Antibody replacements against a MerR family transcriptional regulator

The binder covers a mostly helical surface of a MerR family transcriptional regulator from Commensalibacter, where leucines lie among acidic and basic side chains.

Target sequence: MMTFEMFCLNLPEVTSAEIKIWIENQWLRPQEKDGNYLFQEIDEARVHLIIELRDDLGITEDAMSVVLNLLDQLYTTRRQMKYLCEVIATDHYPDTQQKLRHMMTQQVIVDL

Starting antibody Fv: VH: QVQLQESGPGLVKPSETLSLTCTVSGFSDDYYRIHWVRQAPGKGLEWLGVIDFLGIPFYNTPFTSRLTISVDTSKNQFSLKLSSVTAADTAVYYCARDDYGGMEHWGQGTLVTVSS VL: EIVLTQSPDFQSVTPKEKVTITCRASQSVRHRLHWYQQKPDQSPKLLIKHASQSVSGIPSRFSGSGSGTDFTLTINSLEAEDAATYYCQQSSVLKSTFGQGTKLEIK

A model of the two together, with the target as the first chain:
């Protein structure tokens, strides 16, 4: 867990003002404790994802909220499907398990 | 604790397809990607490609026609297939996890020899 | 394609001296340049991320600097265990490349 000042020192490619804007836009969602932000390695990874989207893929500030929201929704859906697959694996219906694994694998390959 | 392990056949015949898997244990989070890197005996590291957390692969240019990187999310397994192999493809093959801060976690590597 | 060129290819060094290894990119990679150490028969080990950021568990004698096209890995007071091959790696546009490597030996 890092304070705001330590977090910004680790990120020379972004200013503290930019980080504040990204939190305000909900692109970056650090934990909040006693009116102060606390940052984790997952928050650092998210900053670098945003930098890559902006600088490498040319995602504009106007589109960034939509892109990040879509990415987050897609990942959440895939994680939920993985959990469903694990639950069904205990049901002793191997034909159902095989069909579900096939559908999930085909969806990962095709839906992008 | 993140752990990666490569597996696959150690010997592949010329012109056939090299097929490897990488099993990733530990965390499942939104912000990682899996790289494949190889190293021929006595040579440097060669980046082959990456697959992101959405399952979208990106390949090193010389390999775009021969290389397939994929993921089976139900098994937390990442796969590499390299077609039409020659002796030049003999190398140690690594998978590595990158949480957008470089490749911090590496598998132990697996030697693949291409020989008759 | 972004080409990374390391200098020197090989260096024989005396313990406790300062060692500098450079990496030059054919076009700007901003700060997305990482350094790795590899000892014989071992997997590479991340030393420095994003040009200059420390990595947990890495001795403080390792430091990195630079941005854009010119990068430096510095080992302040070399130790015998630092004999290894060092690689730079860029991660711009999700297509990565490695430098050719710099081998350090102890005199």
């Amino acid at each position: 867990m890092m304070t705001f000042e330590m977090f910004c020192l680790n990120l020379p490619e972004v200013t503290s003002a930019e980080i504040k804007i990204w939190i305000e836009n909900q692109w970056l969602r650090p934990q909040e404790k006693d009116g102060n932000y606390l940052f984790q390695e997952i928050d650092e990874a998210r900053v670098h994802l945003i930098i890559e989207l902006r600088d490498d893929l040319g995602i504009t500030e106007d589109a960034m909220s939509v892109v990040l929201n879509l990415l987050d929704q897609l990942y959440t859906t895939r994680r939920q499907m993985k959990y469903l697959c694990e639950v069904i694996a205990t049901d002793h219906y191997p034909d159902t398990q095989q069909k579900l694994r096939h559908m999930m694998t085909q969806q990962v390959i095709v839906d992008l | 604790q993140v752990q990666l392990q490569e597996s696959g056949p150690g010997l592949v015949k010329p012109s056939e397809t090299l097929s490897l898997t990488c099993t990733v244990s530990g965390f499942s989070d939104d912000y990682y990607r899996i790289h494949w890197v190889r190293q021929a005996p006595g040579k440097g590291l060669e980046w082959l490609g990456v697959i992101d957390f959405l399952g979208i692969p990106f390949y090193n240019t010389p390999f775009t026609s021969r290389l397939t990187i994929s993921v089976d999310t139900s098994k937390n397994q990442f796969s590499l297939k390299l077609s039409s192999v020659t002796a030049a493809d003999t190398a140690v093959y690594y998978c590595a996890r990158d949480d957008y801060g470089g490749m911090e976690h590496w598998g132990q590597g697996t030697l693949v020899t291409v020989s008759s | 394609e972004i080409v990374l060129t390391q200098s020197p290819d090989f260096q024989s060094v005396t313990p406790k001296e300062k060692v500098t290894i450079t990496c030059r990119a054919s076009q700007s990679v901003r700060h997305r340049l990482h350094w790795y150490q590899q000892k014989p028969d071992q997997s590479p080990k991340l030393l420095i991320k994003h040009a200059s950021q420390s990595v947990s568990g890495i001795p403080s004698r390792f430091s990195g600097s630079g941005s854009g096209t010119d990068f430096t890995l510095t080992i302040n007071s070399l130790e015998a265990e630092d004999a290894a091959t060092y690689y730079c790696q860029q991660s711009s546009v999700l297509k990565s490349t490695f430098g050719q490597g710099t081998k350090l030996e102890i005199k």

Numbering is sequential along each chain. Every structure and binding outcome here comes from computation, not experiment. Each round is compared with the working design, the best so far, which changes only when replacements are kept.

1. Problem: What do heavy-chain p.Ser28Thr and p.Asp29His do? Solution: The pair ranks higher and is kept. In CDR-H1, His29 rests against target Glu41 and Ile42, whereas Asp29 made a backbone hydrogen bond to target Tyr75. Thr28 only grazes Glu41. Removing a negative charge near that glutamate may help, though neither replacement is tested alone.

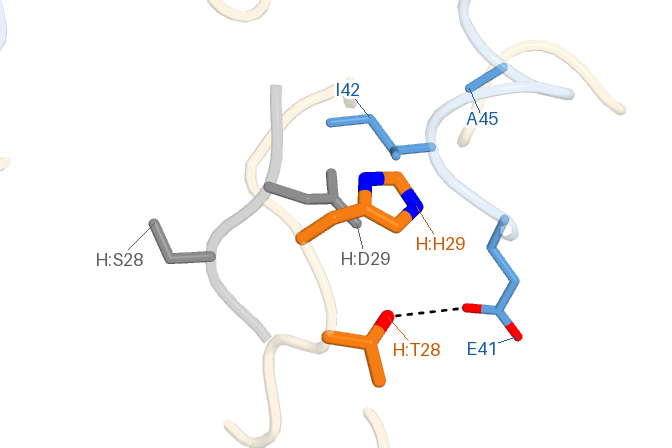
Heavy-chain p.Asp29His and p.Ser28Thr, old side chains gray (overlaid on the new pose) and new orange, with target Glu41, Ile42 and Ala45 blue. Here and below, any dashes link polar atoms that lie close in one sampled model; some don't hold up in repeat predictions, and the text doesn't count them.

2. Problem: How do heavy-chain p.Leu54Ile and light-chain p.Val93Phe fare? Solution: They are computed to be strongly favorable and are kept. Ile54 retains target Leu74 and Arg78 but leaves Leu71 and Tyr75. In CDR-L3, Phe93 lies against target Asp56, whereas valine lay against Glu52. The light chain also gains contacts with target Asn10, Pro12 and Glu13, suggesting a better overall fit.

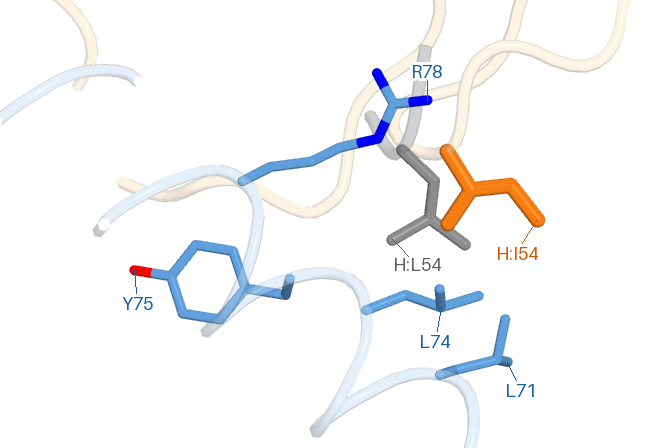
Heavy-chain p.Leu54Ile with target Leu71, Leu74, Tyr75 and Arg78.

3. Problem: What follows from heavy-chain p.Asp52Ser and light-chain p.Leu94Thr? Solution: The ranking is essentially unchanged. Neither residue at heavy-chain 52 steadily contacts the target. Thr94 loses most of leucine's packing against target Leu57, which therefore seems dispensable.

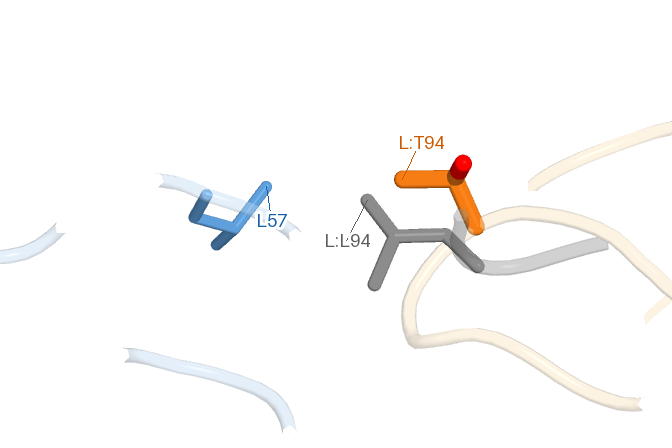
Light-chain p.Leu94Thr beside target Leu57.

4. Problem: How do heavy-chain p.Ile54Leu and light-chain p.Arg32Lys compare? Solution: They rank lower. Leu54 regains target Leu71 and Tyr75. Lys32 keeps arginine's salt bridge to target Asp56 but loses the one to Asp55, along with packing against Glu52. Either replacement could be responsible.

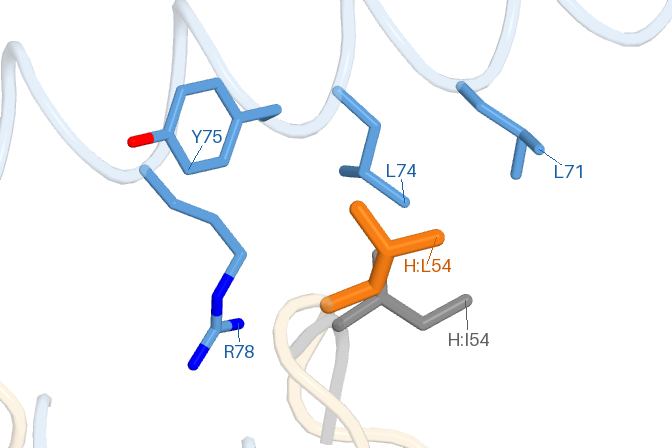
Heavy-chain p.Ile54Leu with target Leu71, Leu74, Tyr75 and Arg78.

5. Problem: What about heavy-chain p.His29Asn and p.Tyr31Ser? Solution: They are predicted to destabilize the complex. Tyr31 lies against target Ile42, Arg46 and Leu49 and hydrogen-bonds to Arg46 and Asp72, while serine engages only Tyr75. Asn29 loses target Glu41. Giving up tyrosine's ring and reach is a plausible cost.

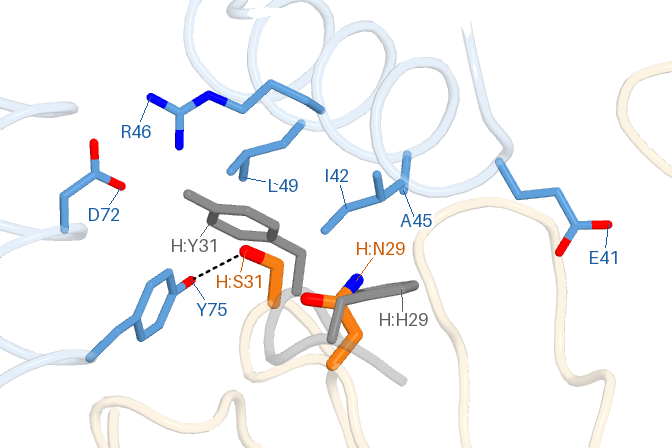
Heavy-chain p.Tyr31Ser and p.His29Asn with target Glu41, Ile42, Arg46, Leu49, Asp72 and Tyr75.

6. Problem: What do heavy-chain p.Gly101Ser and light-chain p.Lys95Ser do? Solution: They are predicted to stabilize the complex and are kept. In CDR-H3, Ser101 brushes target His48, where glycine had no steady contact. Neither residue at light-chain 95 engages the target. Light-chain His31, His50 and Gln53 gain hydrogen bonds to target Glu13, His48 and the Asn10 backbone, respectively, so the benefit may be indirect.

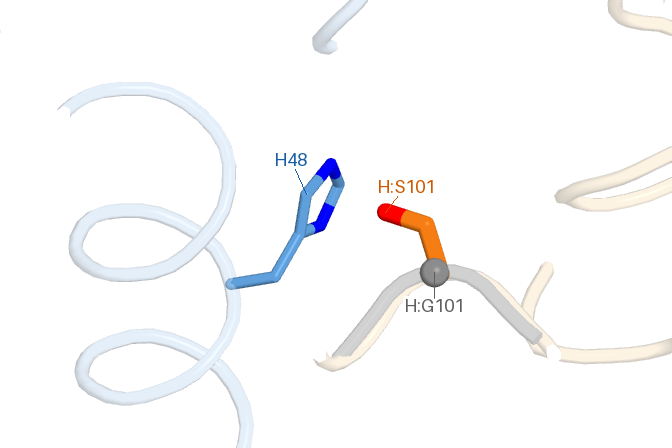
Heavy-chain p.Gly101Ser beside target His48.

7. Problem: How do light-chain p.Ser92Asn and p.Phe93Ile fare? Solution: They rank far lower. In the working design, Phe93 now spans target Leu49, Glu52, Leu53, Asp56 and Leu57, with backbone hydrogen bonds to both acids. Isoleucine holds none of these, and Asn92 loosens serine's contact with Asp56. A flat ring may fit this patch better than a branched side chain.

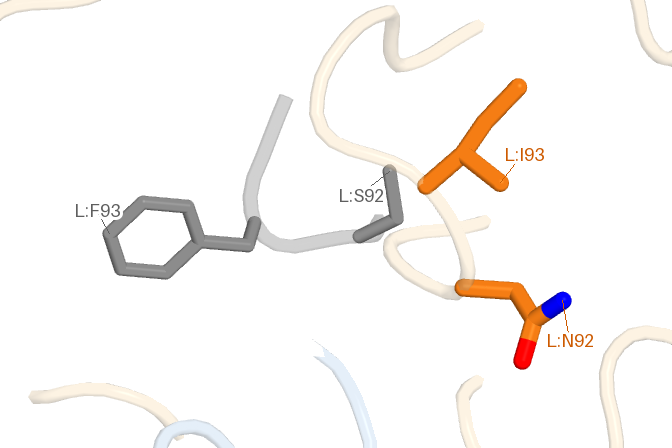
Light-chain p.Phe93Ile and p.Ser92Asn, the old binder overlaid on the new pose, with no target residue near enough to draw.

8. Problem: What follows from light-chain p.Arg30Lys and p.Ser92Thr? Solution: The computed effect is neutral. Lys30 preserves the salt bridge to target Asp55, and Thr92 still meets target Asp56, as expected when positive charge and a small hydroxyl-bearing side chain are conserved.

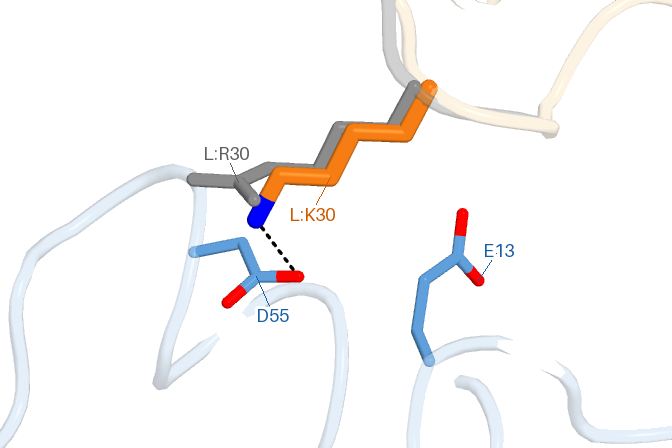
Light-chain p.Arg30Lys with target Glu13 and Asp55.

9. Problem: What about heavy-chain p.Asp99Arg and light-chain p.Gln53Lys? Solution: They rank about level. Asp99 only skims target Ala45, whereas Arg99 forms a salt bridge with target Glu41. Heavy-chain His29, however, loses Glu41 and Ile42, perhaps cancelling the gain. Lys53 holds target Asn10 as glutamine did.

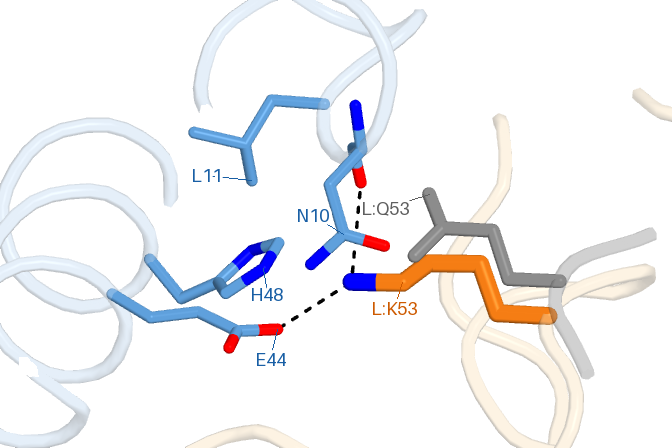
Light-chain p.Gln53Lys with target Asn10, Leu11, Glu44 and His48.

10. Problem: How do heavy-chain p.Ile51Val and p.Tyr100Val compare? Solution: The pair is computed to be strongly unfavorable. In CDR-H3, Tyr100 covers target His48 and Leu49, but valine reaches only His48. Light-chain contacts around target Pro12 also thin out. Heavy-chain 51 has no steady contact either way, making the missing ring the likelier cause.

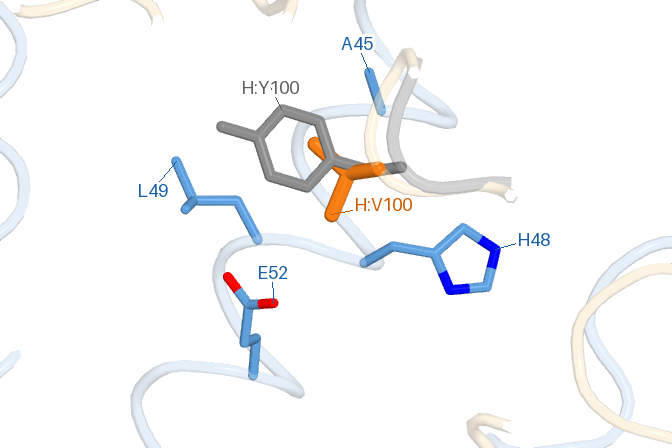
Heavy-chain p.Tyr100Val with target Ala45, His48, Leu49 and Glu52.

11. Problem: What do heavy-chain p.Thr28Ser and light-chain p.Leu94Phe do? Solution: Predicted stability stays about the same. Ser28 remains peripheral. Phe94 keeps target Leu57 and adds Asp56, but light-chain Phe93 loses target Leu49, so the extra bulk may merely redistribute packing.

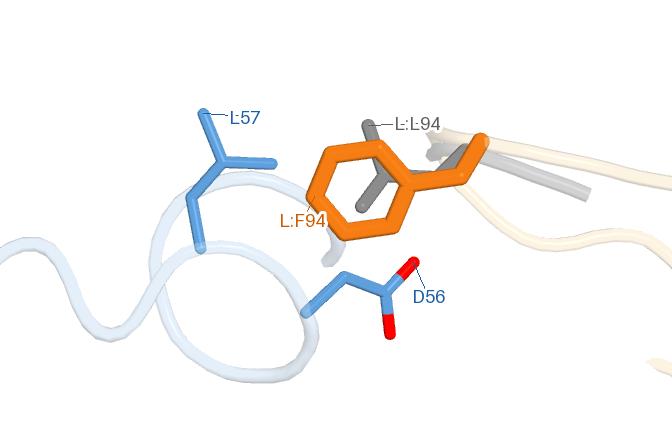
Light-chain p.Leu94Phe with target Asp56 and Leu57.

12. Problem: How do heavy-chain p.Tyr32Phe and light-chain p.His31Ser fare? Solution: The ranking holds steady. Neither ring at heavy-chain 32 has a lasting target contact. Ser31 drops histidine's contacts with target Pro12 and Glu13, suggesting that these matter little or that new packing elsewhere compensates.

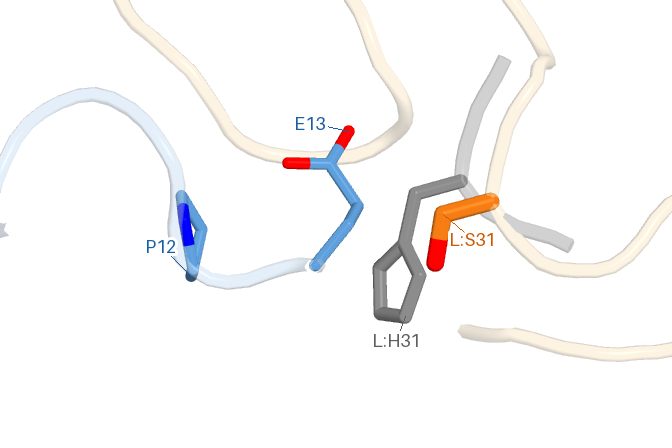
Light-chain p.His31Ser with target Pro12 and Glu13.

13. Problem: What follows from light-chain p.Arg32His and p.Phe93His? Solution: Together they are computed to be neutral. His32 loses arginine's salt bridges to target Asp55 and Asp56. His93 leaves target Leu49 and Leu53 but stays against Asp56 and Leu57 and hydrogen-bonds to Glu52. A polar ring may suit this partly acidic patch well enough to offset the losses.

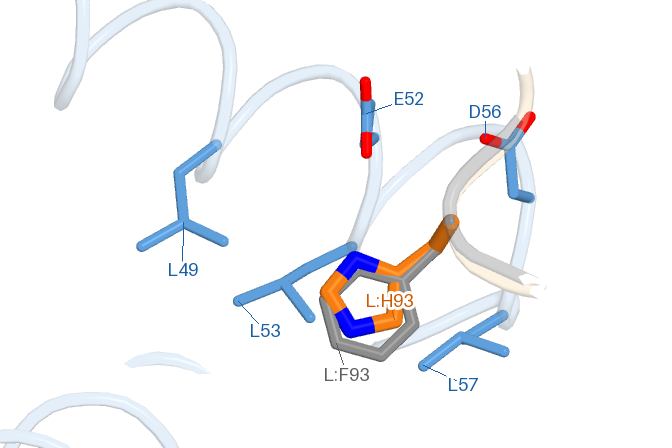
Light-chain p.Phe93His with target Leu49, Glu52, Leu53, Asp56 and Leu57.

14. Problem: What about heavy-chain p.Phe53Tyr and p.Ile56Tyr? Solution: The variant ranks alongside the working design. In CDR-H2, Tyr53 keeps target Tyr75 but loses Leu49 and Leu71, while heavy-chain 56 stays unengaged. The contacts do not clearly explain this tolerance.

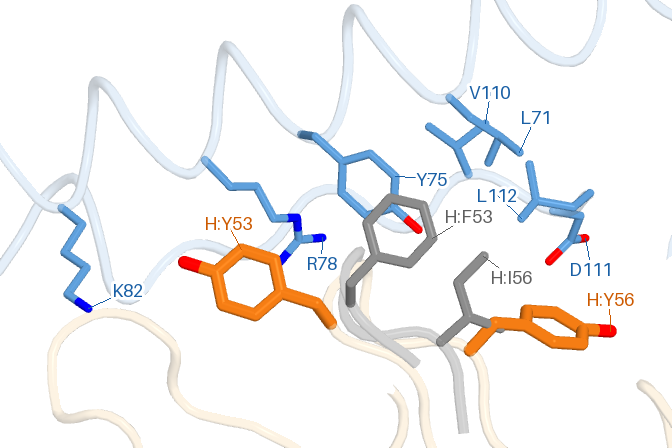
Heavy-chain p.Phe53Tyr and p.Ile56Tyr with target residues including Leu71, Tyr75, Arg78 and Leu112.

15. Problem: How do heavy-chain p.His29Phe and p.Ile54Leu compare? Solution: They are computed to be unfavorable. Phe29 meets target Glu41 and Ile42 as histidine did, but offers the glutamate no polar group. Leu54 adds target Tyr75. Leucine is also on the lower-ranked side in rounds 2 and 4, hinting at a poorer shape, although it is never isolated.

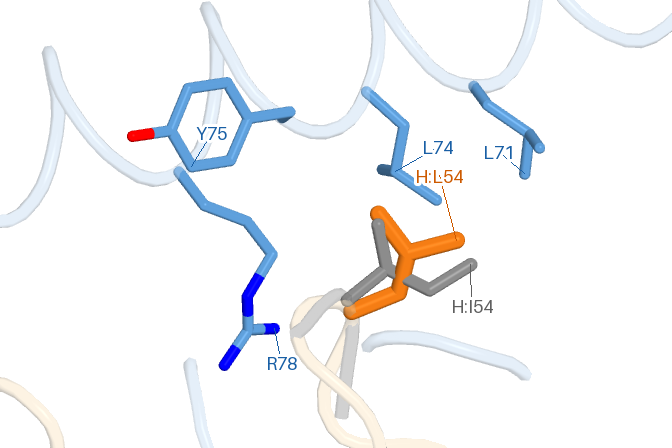
Heavy-chain p.Ile54Leu with target Leu71, Leu74, Tyr75 and Arg78.

16. Problem: What do heavy-chain p.His29Val and light-chain p.Arg30Ile do? Solution: They are predicted to destabilize the complex greatly. Val29 keeps target Ile42 but loses Glu41, and Ile30 touches target Asp55 without arginine's salt bridge. Both replacements remove a polar partner from an acidic residue, a plausible source of the penalty.

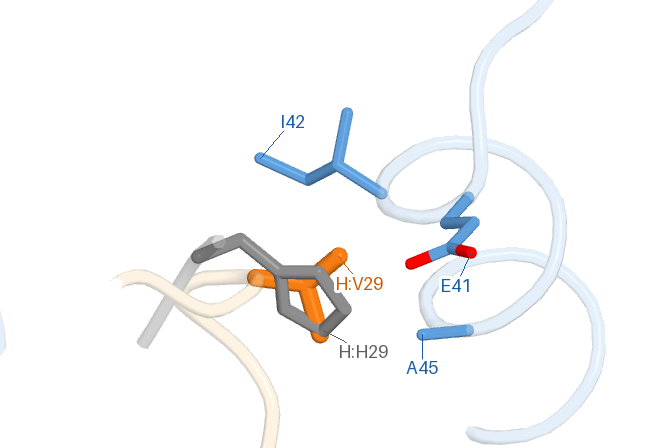
Heavy-chain p.His29Val with target Glu41, Ile42 and Ala45.

17. Problem: How do heavy-chain p.Ile54Ala and light-chain p.Leu94Asp fare? Solution: No clear change is predicted. Ala54 keeps target Leu74 but loses Leu71 and the backbone hydrogen bond to Arg78. Heavy-chain Ile56 now meets Leu74, possibly compensating. Asp94 largely lets go of target Leu57, echoing round 3.

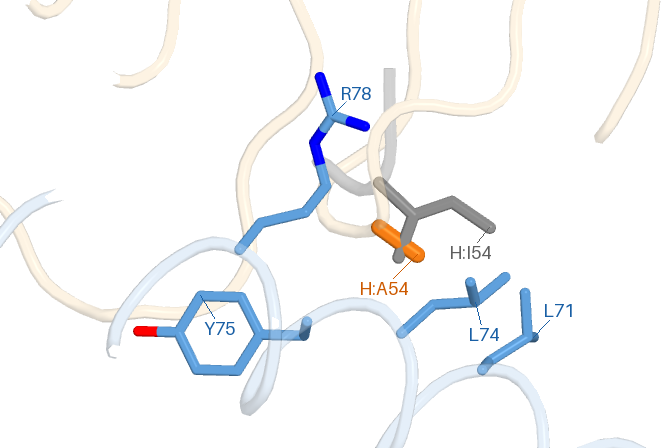
Heavy-chain p.Ile54Ala with target Leu71, Leu74, Tyr75 and Arg78.

The best design overall is the one from round 6, which ranks far higher than the start and has a confidently predicted interface. It carries heavy-chain p.Ser28Thr, p.Asp29His, p.Leu54Ile and p.Gly101Ser, plus light-chain p.Val93Phe and p.Lys95Ser.

Final sequence: VH: QVQLQESGPGLVKPSETLSLTCTVSGFTHDYYRIHWVRQAPGKGLEWLGVIDFIGIPFYNTPFTSRLTISVDTSKNQFSLKLSSVTAADTAVYYCARDDYSGMEHWGQGTLVTVSS VL: EIVLTQSPDFQSVTPKEKVTITCRASQSVRHRLHWYQQKPDQSPKLLIKHASQSVSGIPSRFSGSGSGTDFTLTINSLEAEDAATYYCQQSSFLSSTFGQGTKLEIK

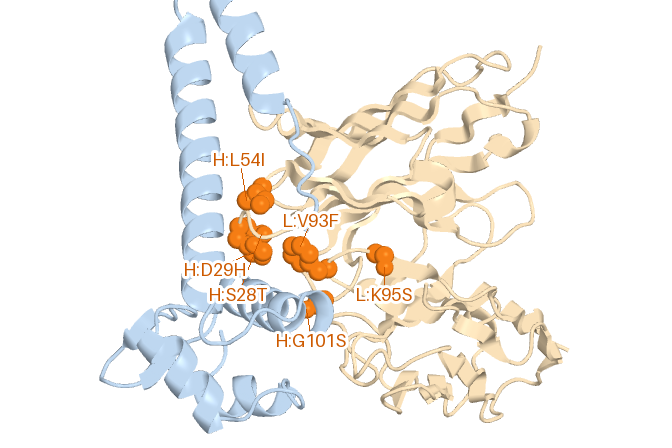
The final complex, target pale blue and binder pale orange, with side chains that differ from the start as orange spheres.

Because replacements come in pairs, single-position preferences are inferences. The predictions favor rings along the target surface from Glu41 to Leu57: histidine at heavy-chain 29, tyrosine at heavy-chain 31 and 100, and phenylalanine, or possibly histidine, at light-chain 93. They also favor arginine or lysine at light-chain 30, facing target Asp55, and the serine pair at heavy-chain 101 and light-chain 95. Heavy-chain Arg33 and Asp30 supply salt bridges to target Glu52 and Arg79 but are never varied.

Heavy-chain Phe53 and Ile54 cover the hydrophobic patch around target Leu71 and Leu74, with tyrosine and alanine, respectively, tolerated. Light-chain 94 accepts varied chemistry. The predictions argue against leucine at heavy-chain 54, nonpolar residues at heavy-chain 29 or light-chain 30, and exchanging the central rings for small or branched side chains.